Biochemist: The target is a copper resistance CopC family protein from Solirubrobacterales: MRSASARASLPAARGTAAALAVLGTLALGVATADAHTEVSSTSPRAGGTASTSVQTVKVTFTGQVKSGTIVVTRGGTTVSRGRGGLDQTNVKRIKVGLRSGLKAGRYTARWTAVAADGHHQSGSFTFRLKKR

The starting nanobody, numbered sequentially, is: QVQLQESGGGSVQAGGSLKLSCAASGRSISTYDIGWFRQAPGQDREFVATIEWNGDTDYADSVKGRFTISRDNAKNTGYLQMNSLKPEDTAVYYCAAERLSSYGGELSDYYWGQGTQVTVSS

Backbone model:
Amino acid sequence: MRSASARASLPAARGTAAALAVLGTLALGVATADAHTEVSSTSPRAGGTASTSVQTVKVTFTGQVKSGTIVVTRGGTTVSRGRGGLDQTNVKRIKVGLRSGLKAGRYTARWTAVAADGHHQSGSFTFRLKKR
Amino acid sequence: QVQLQESGGGSVQAGGSLKLSCAASGRSISTYDIGWFRQAPGQDREFVATIEWNGDTDYADSVKGRFTISRDNAKNTGYLQMNSLKPEDTAVYYCAAERLSSYGGELSDYYWGQGTQVTVSS
């Protein structure tokens, strides 16, 4: 976080999301012990093709998450910048930025997430990039 | 440095509409994702909607089909159109903005507004 940014009372969004997720299983009106957070979508789409101009990889879940990581590789080479994290504008999403100058080819995203109810999950998906 | 100011809150009857604005100052928000959250008394803050810098949107299930998020980068402002309002939509609504740097989420800038009250009477 840069020191020039105003931190005008933004509490760690993680705490707020965590409290909601603990109660979220009861908000469904059905008591369930199953996992409440599944991947609902990815960008680029899993198994799909996108432009080499893509700047961000995202994993959106069906429920709230409080933390997570994404690492993106091509042929064993990491192309993601840092480890990513929770989307500060959408608590159901984690995201990571990518380096510039991406080449066409097959990419793998490997992710971890902690659901708001505390469950740890991980997964991976592949996508292809092509020029123009 | 970005400062966010919400406006457009107020009281309406159930079934009514309101449009909230999130005016940004200090820096252009054209590269920021914009989100709306809300907090009712005695409850945790909950996600409402997001619009990304590229225009992609996402919504909480409780508001899909009733709320529409939008942005006008020329006016440096985000919007939340709220239709078919229900008493359970009563809350303080907060705007947030975040930009990922070229280094991913570890170097993100993010900001929150002060909030605007929305009250929906039955």

Structural biologist: All structures and outcomes here are computed predictions, with nothing measured in a lab.

Biochemist: Does Trp53Asp/Ser102Asn make the nanobody bind better?

Structural biologist: Yes, predicted binding goes up, making this variant the reference for comparison. The starting design has no reliable pose. Now Asp53 in CDR2 makes no consistent contact and Asn102 in CDR3 only grazes target Arg81, so the contacts don't explain the gain.

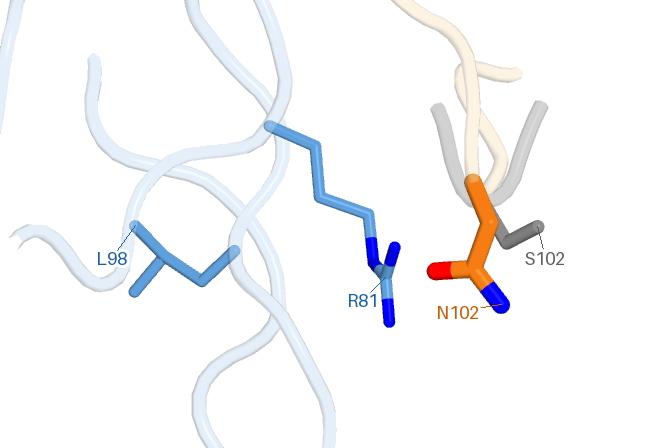
Ser102Asn with target Arg81 and Leu98, showing the old side chain in gray, the new in orange and target residues in blue. The close-ups each come from a single predicted structure, whose polar contacts are dashed; the text goes by what most predictions agree on, which may be fewer bonds.

Biochemist: Does Thr50His compromise recognition of the target?

Structural biologist: Yes, predicted recognition suffers badly. In the reference, CDR2's Thr50 hydrogen-bonds to target Thr89, including its backbone, and rests against Thr89 and Asn90. With histidine, no convincing pose emerges, probably because the ring is too bulky.

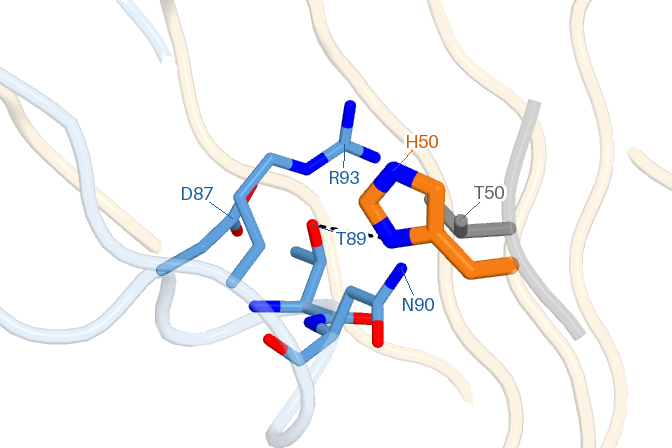
Thr50His with target Asp87, Thr89, Asn90 and Arg93.

Biochemist: Tighter or looser binding after Asp58Gly/Tyr59Trp?

Structural biologist: Much looser, as modelled. In CDR2, Asp58 hydrogen-bonds to target Asn90 and forms a salt bridge with target Lys92, which also bonds to the binder's Tyr59 backbone. The variant cannot be placed reliably. Losing the carboxylate is a plausible cause, though tryptophan may contribute.

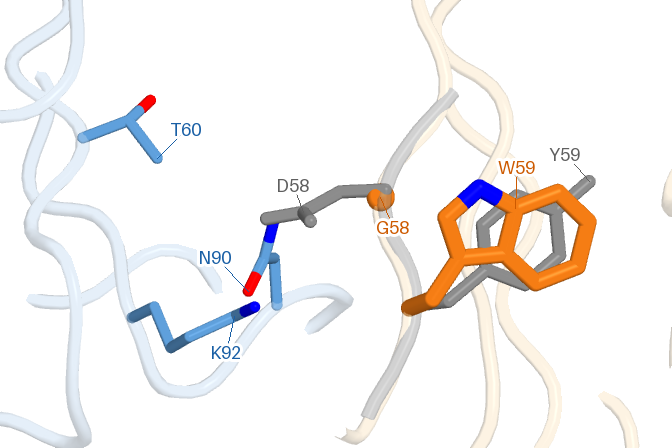
Asp58Gly/Tyr59Trp laid onto the reference pose, with target Thr60, Asn90 and Lys92.

Biochemist: Does Asp58His alone improve binding?

Structural biologist: No, predicted binding is far worse, and the pose becomes uncertain. This edit isolates position 58, suggesting that a larger, mostly neutral ring cannot replace the acid serving target Asn90 and Lys92.

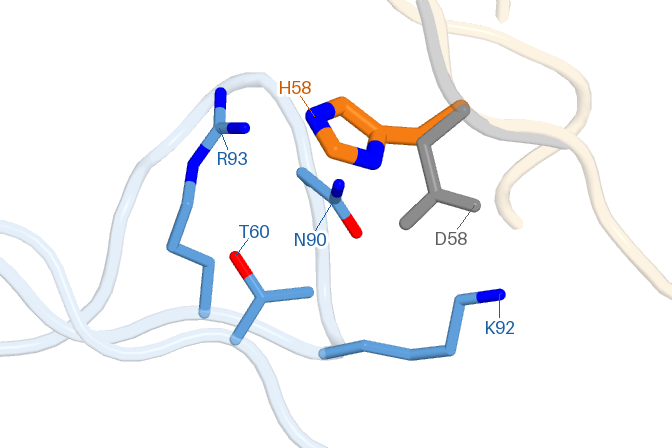
Asp58His on the reference pose, with target Asn90, Lys92 and Arg93.

Biochemist: Is recognition compromised by Gly35Gln/Tyr110His?

Structural biologist: Yes, severely, in the prediction. CDR1's Gly35 brushes target Thr89, while CDR3's Tyr110 lies against target Gln88 and hydrogen-bonds to its backbone. No dependable pose remains. Glutamine may crowd the target loop, or histidine may cover it less well.

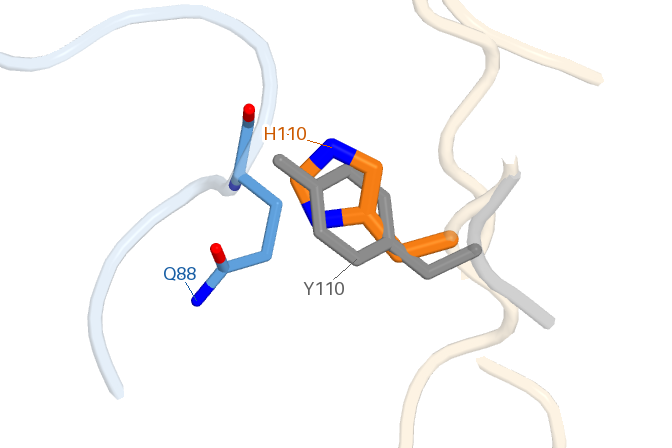
Tyr110His on the reference pose, with target Gln88.

Biochemist: Tighter or looser with Leu100Glu?

Structural biologist: Far looser, by prediction. CDR3's Leu100 leans on target Lys95, and the variant has no clear placement. An acid beside lysine sounds attractive, but this contact probably uses lysine's hydrocarbon stem, which suits leucine.

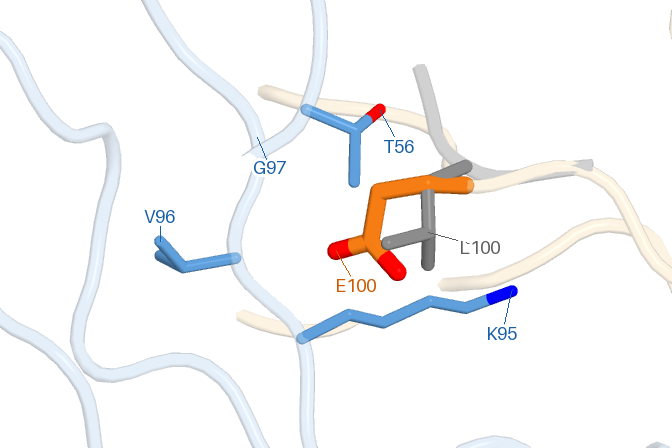
Leu100Glu on the reference pose, with target Thr56, Lys95 and Val96.

Biochemist: Does Ala96Val make it bind better?

Structural biologist: Yes, predicted binding rises sharply, and this becomes the reference. At the base of CDR3, Ala96 hardly reaches target Thr89, whereas valine packs against it, presumably filling a gap with its extra methyl groups. Framework Phe37 also gains contact with target Val91, while binder Glu52 loses its packing against target Lys58.

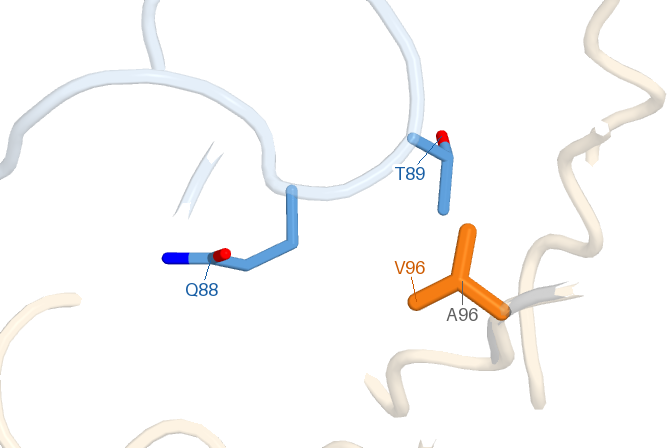
Ala96Val with target Gln88 and Thr89, the old binder laid onto the new pose.

Biochemist: Does Gly35Tyr compromise recognition?

Structural biologist: Yes, modelled recognition is much poorer. Glycine's light touch on target Thr89 gives way to an uncertain pose. As with the variant containing glutamine here, the likely problem is too little room for a large side chain.

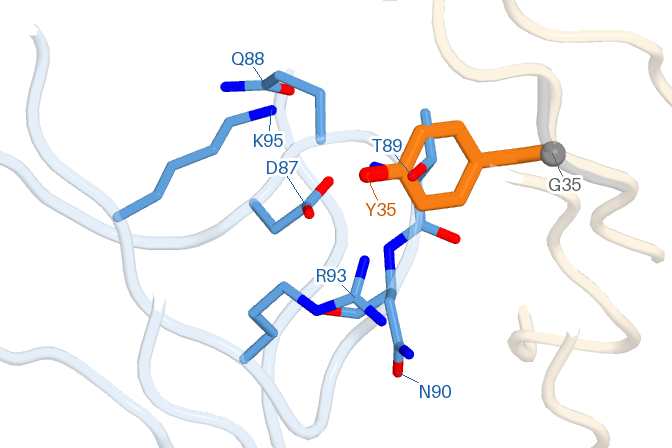
Gly35Tyr on the reference pose, with target Asp87, Gln88, Thr89 and Asn90.

Biochemist: Tighter or looser after Glu52Pro/Tyr110Asp?

Structural biologist: Much looser is the prediction, with no trustworthy pose. CDR2's Glu52 forms salt bridges with target Lys58 and Arg93, and binder Tyr110 covers target Gln88. Proline removes a charge and constrains the backbone, while aspartate offers little packing surface. Either could be responsible.

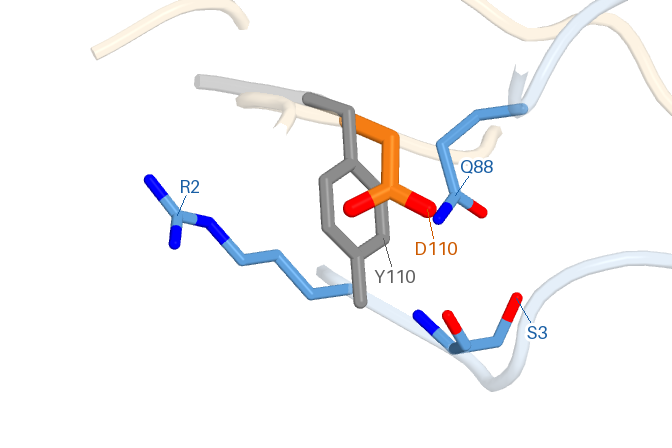
Tyr110Asp on the reference pose, with target Arg2, Ser3 and Gln88.

Biochemist: Does binding improve with Asp58Ala/Tyr103Ser?

Structural biologist: No, computed binding drops steeply, leaving no settled pose. Alanine cannot reproduce Asp58's bonds to target Asn90 and Lys92, whereas CDR3's Tyr103 only skims target Arg81. The earlier Asp58 variants point toward the missing acid, without excluding a cost from serine.

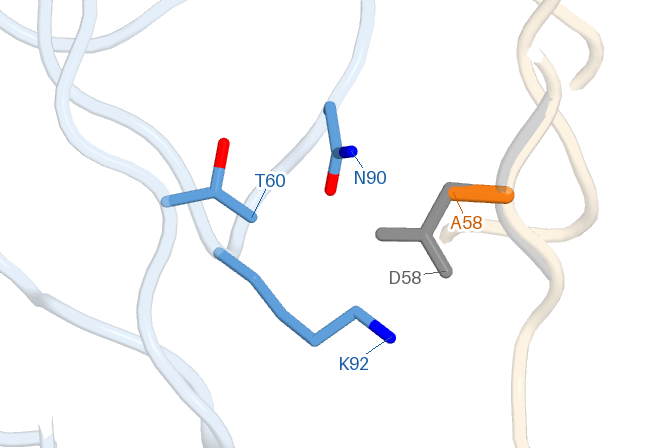
Asp58Ala on the reference pose, with target Thr60, Asn90 and Lys92.

Biochemist: Does Asp33Lys/Glu106Gln impair recognition?

Structural biologist: Yes, predicted recognition is far worse. CDR1's Asp33 pairs with target Lys58 and contacts Thr89, though near the target's negative Asp87. CDR3's Glu106 rests on target Gly82. The variant lacks a reliable pose, perhaps because the new lysine repels Lys58, but the edits aren't separated.

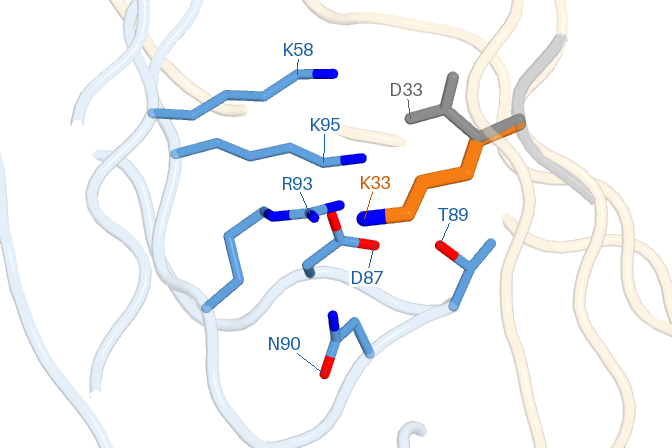
Asp33Lys on the reference pose, with target Lys58, Asp87, Thr89 and Lys95.

Biochemist: Is binding tighter or looser with Asp33Asn/Glu98Ser?

Structural biologist: Far looser in the model, with no convincing placement. CDR3's Glu98 forms a salt bridge with target Lys95, hydrogen-bonds to the target's Gln88 backbone and packs against both. Like binder Asp33, it sits near target Asp87. Removing both acids could ease that repulsion, but their favorable contacts apparently matter more.

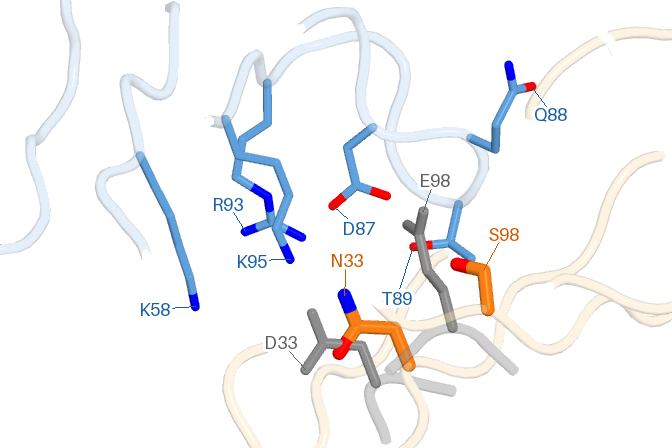
Asp33Asn/Glu98Ser with target Lys58, Asp87, Gln88 and Lys95.

Biochemist: Does Thr50Ser give better binding?

Structural biologist: Yes, predicted binding improves, and the reference now carries serine. It still packs against target Thr89 and Asn90, but the hydrogen bond moves from Thr89 to Asn90. Binder Glu52 also regains its packing against target Lys58. Dropping the methyl may let the hydroxyl orient more comfortably.

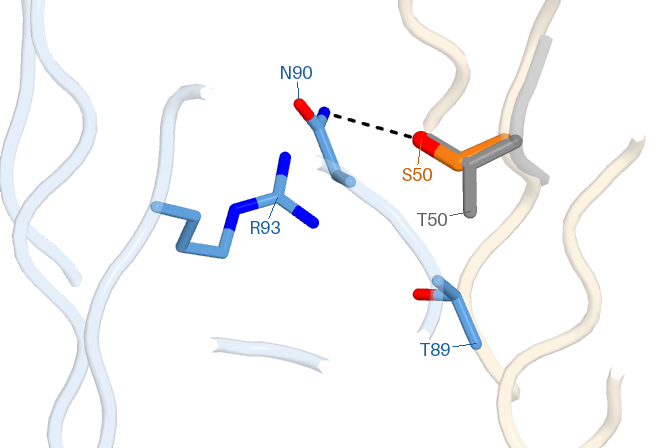
Thr50Ser with target Thr89, Asn90 and Arg93.

Biochemist: Does Ile34Met/Ser50Tyr compromise recognition?

Structural biologist: Yes, heavily, as computed. CDR1's Ile34 scarcely meets target Thr89, while binder Ser50 fits against it and bonds to target Asn90. The variant's pose is unresolved. Together with Thr50His, this suggests rings don't fit at position 50, although methionine may also hurt.

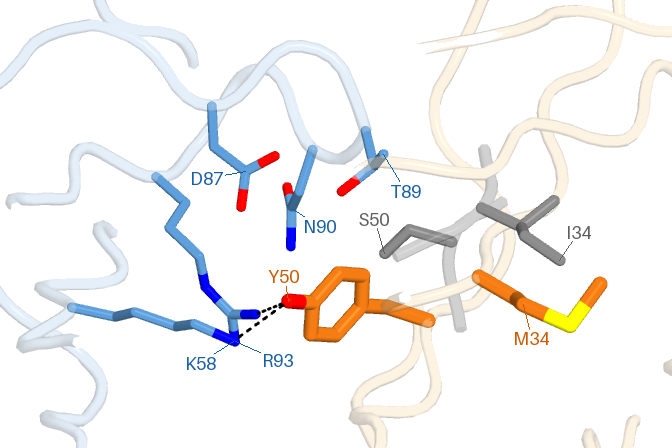
Ile34Met/Ser50Tyr with target Lys58, Thr89, Asn90 and Arg93.

Biochemist: Tighter or looser after Gly35Gln/Leu100Gln?

Structural biologist: Expected binding is much looser. Binder Gly35 lightly touches target Thr89, and binder Leu100 now lies against target Thr56 and Lys95. With the glutamines, no credible pose appears. Crowding at 35 and lost hydrophobic packing at 100 would both fit earlier variants.

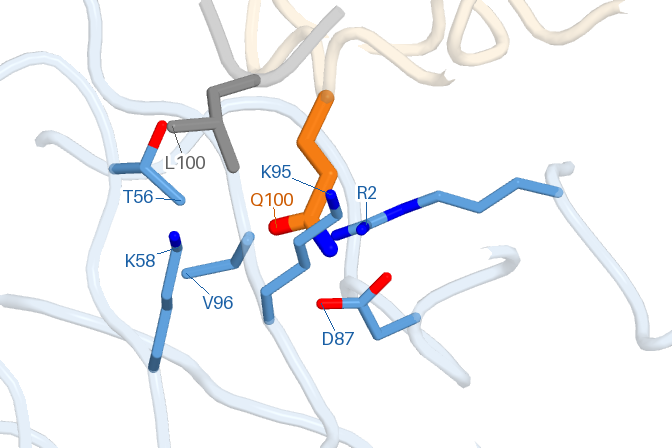
Leu100Gln on the reference pose, with target Thr56, Lys95 and Val96.

Biochemist: Does Tyr103Trp make it bind better?

Structural biologist: No, predicted binding stays about the same, so the reference keeps tyrosine. Tyrosine grazes target Arg81, and tryptophan finds no lasting partner. Elsewhere, the binder's Ser108 backbone bonds to target Arg2, and binder Tyr110 meets target Ser3 and the Ala4 backbone, without evident benefit.

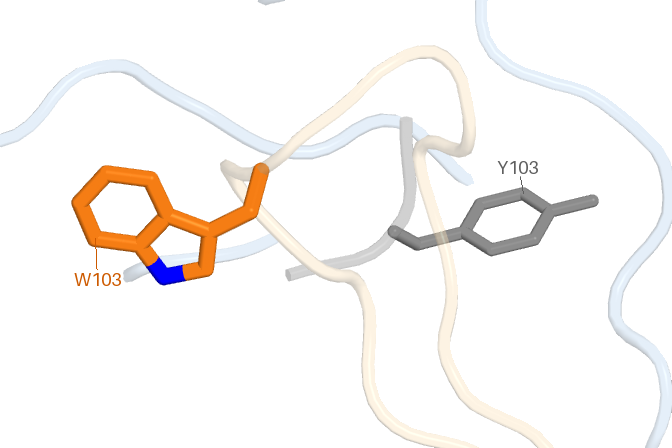
Tyr103Trp, the old binder laid onto the new pose, with no target residue close enough to draw.

Biochemist: Does Glu52Asp/Tyr110Leu compromise recognition?

Structural biologist: No, predicted recognition improves, and both edits are kept. Glu52 packs and pairs with target Lys58 and Arg93, whereas the shorter Asp52 retains only the Lys58 salt bridge, now joined by binder Asp53. Leu110 rests on target Gln88 as tyrosine does. Meanwhile, binder Ser50 loses its packing against target Thr89, and framework Lys64 approaches the like-charged target Lys92. Gathering acids around Lys58 may outweigh those costs, but neither edit can be credited alone.

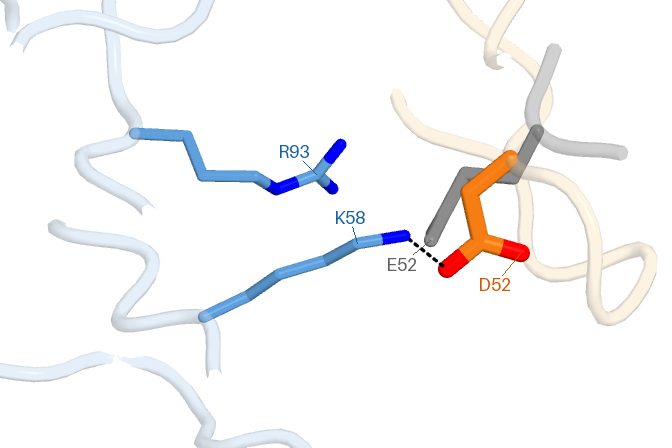
Glu52Asp with target Lys58 and Arg93.

Biochemist: Which design is best overall?

Structural biologist: The one carrying Thr50Ser/Glu52Asp/Trp53Asp/Ala96Val/Ser102Asn/Tyr110Leu, which has a confidently modelled interface and far better predicted binding than the start: QVQLQESGGGSVQAGGSLKLSCAASGRSISTYDIGWFRQAPGQDREFVASIDDNGDTDYADSVKGRFTISRDNAKNTGYLQMNSLKPEDTAVYYCVAERLSNYGGELSDLYWGQGTQVTVSS

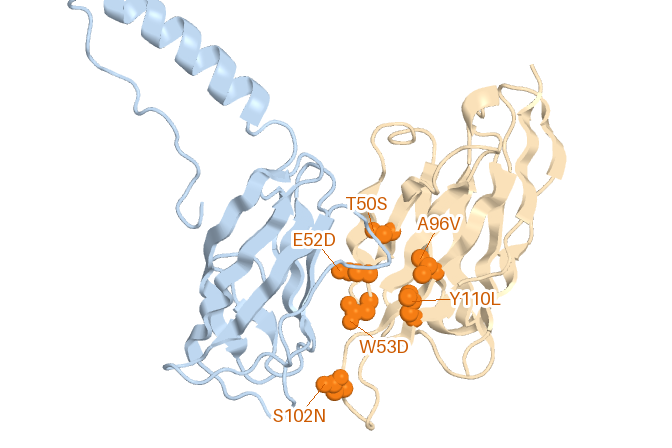
The final complex, with the target pale blue, the binder pale orange and side chains differing from the start as orange spheres.

Biochemist: What does this target want from a binder?

Structural biologist: The predictions favor acids facing the target's lysines: binder Asp33, Asp52 and Asp53 at Lys58, Asp33 and Glu98 at Lys95, and Asp58 at Lys92, supported by the Tyr59 backbone.

They also favor a snug fit around the target loop from Gln88 to Val91. Binder Phe37, Phe47, Val96 and Leu110 supply nonpolar surface, Ser50 offers a small hydroxyl to target Asn90, and Gly35 seems to leave necessary room. Hydrophobic Leu100 covers the target strand at Lys95 and Val96.

They argue against large side chains at binder positions 35 and 50, polar replacements at 100, and losing the acid at 58. Removing the acids at 33, 52 or 98, or putting histidine or aspartate at 110, also looks unfavorable, though that evidence comes only from paired edits.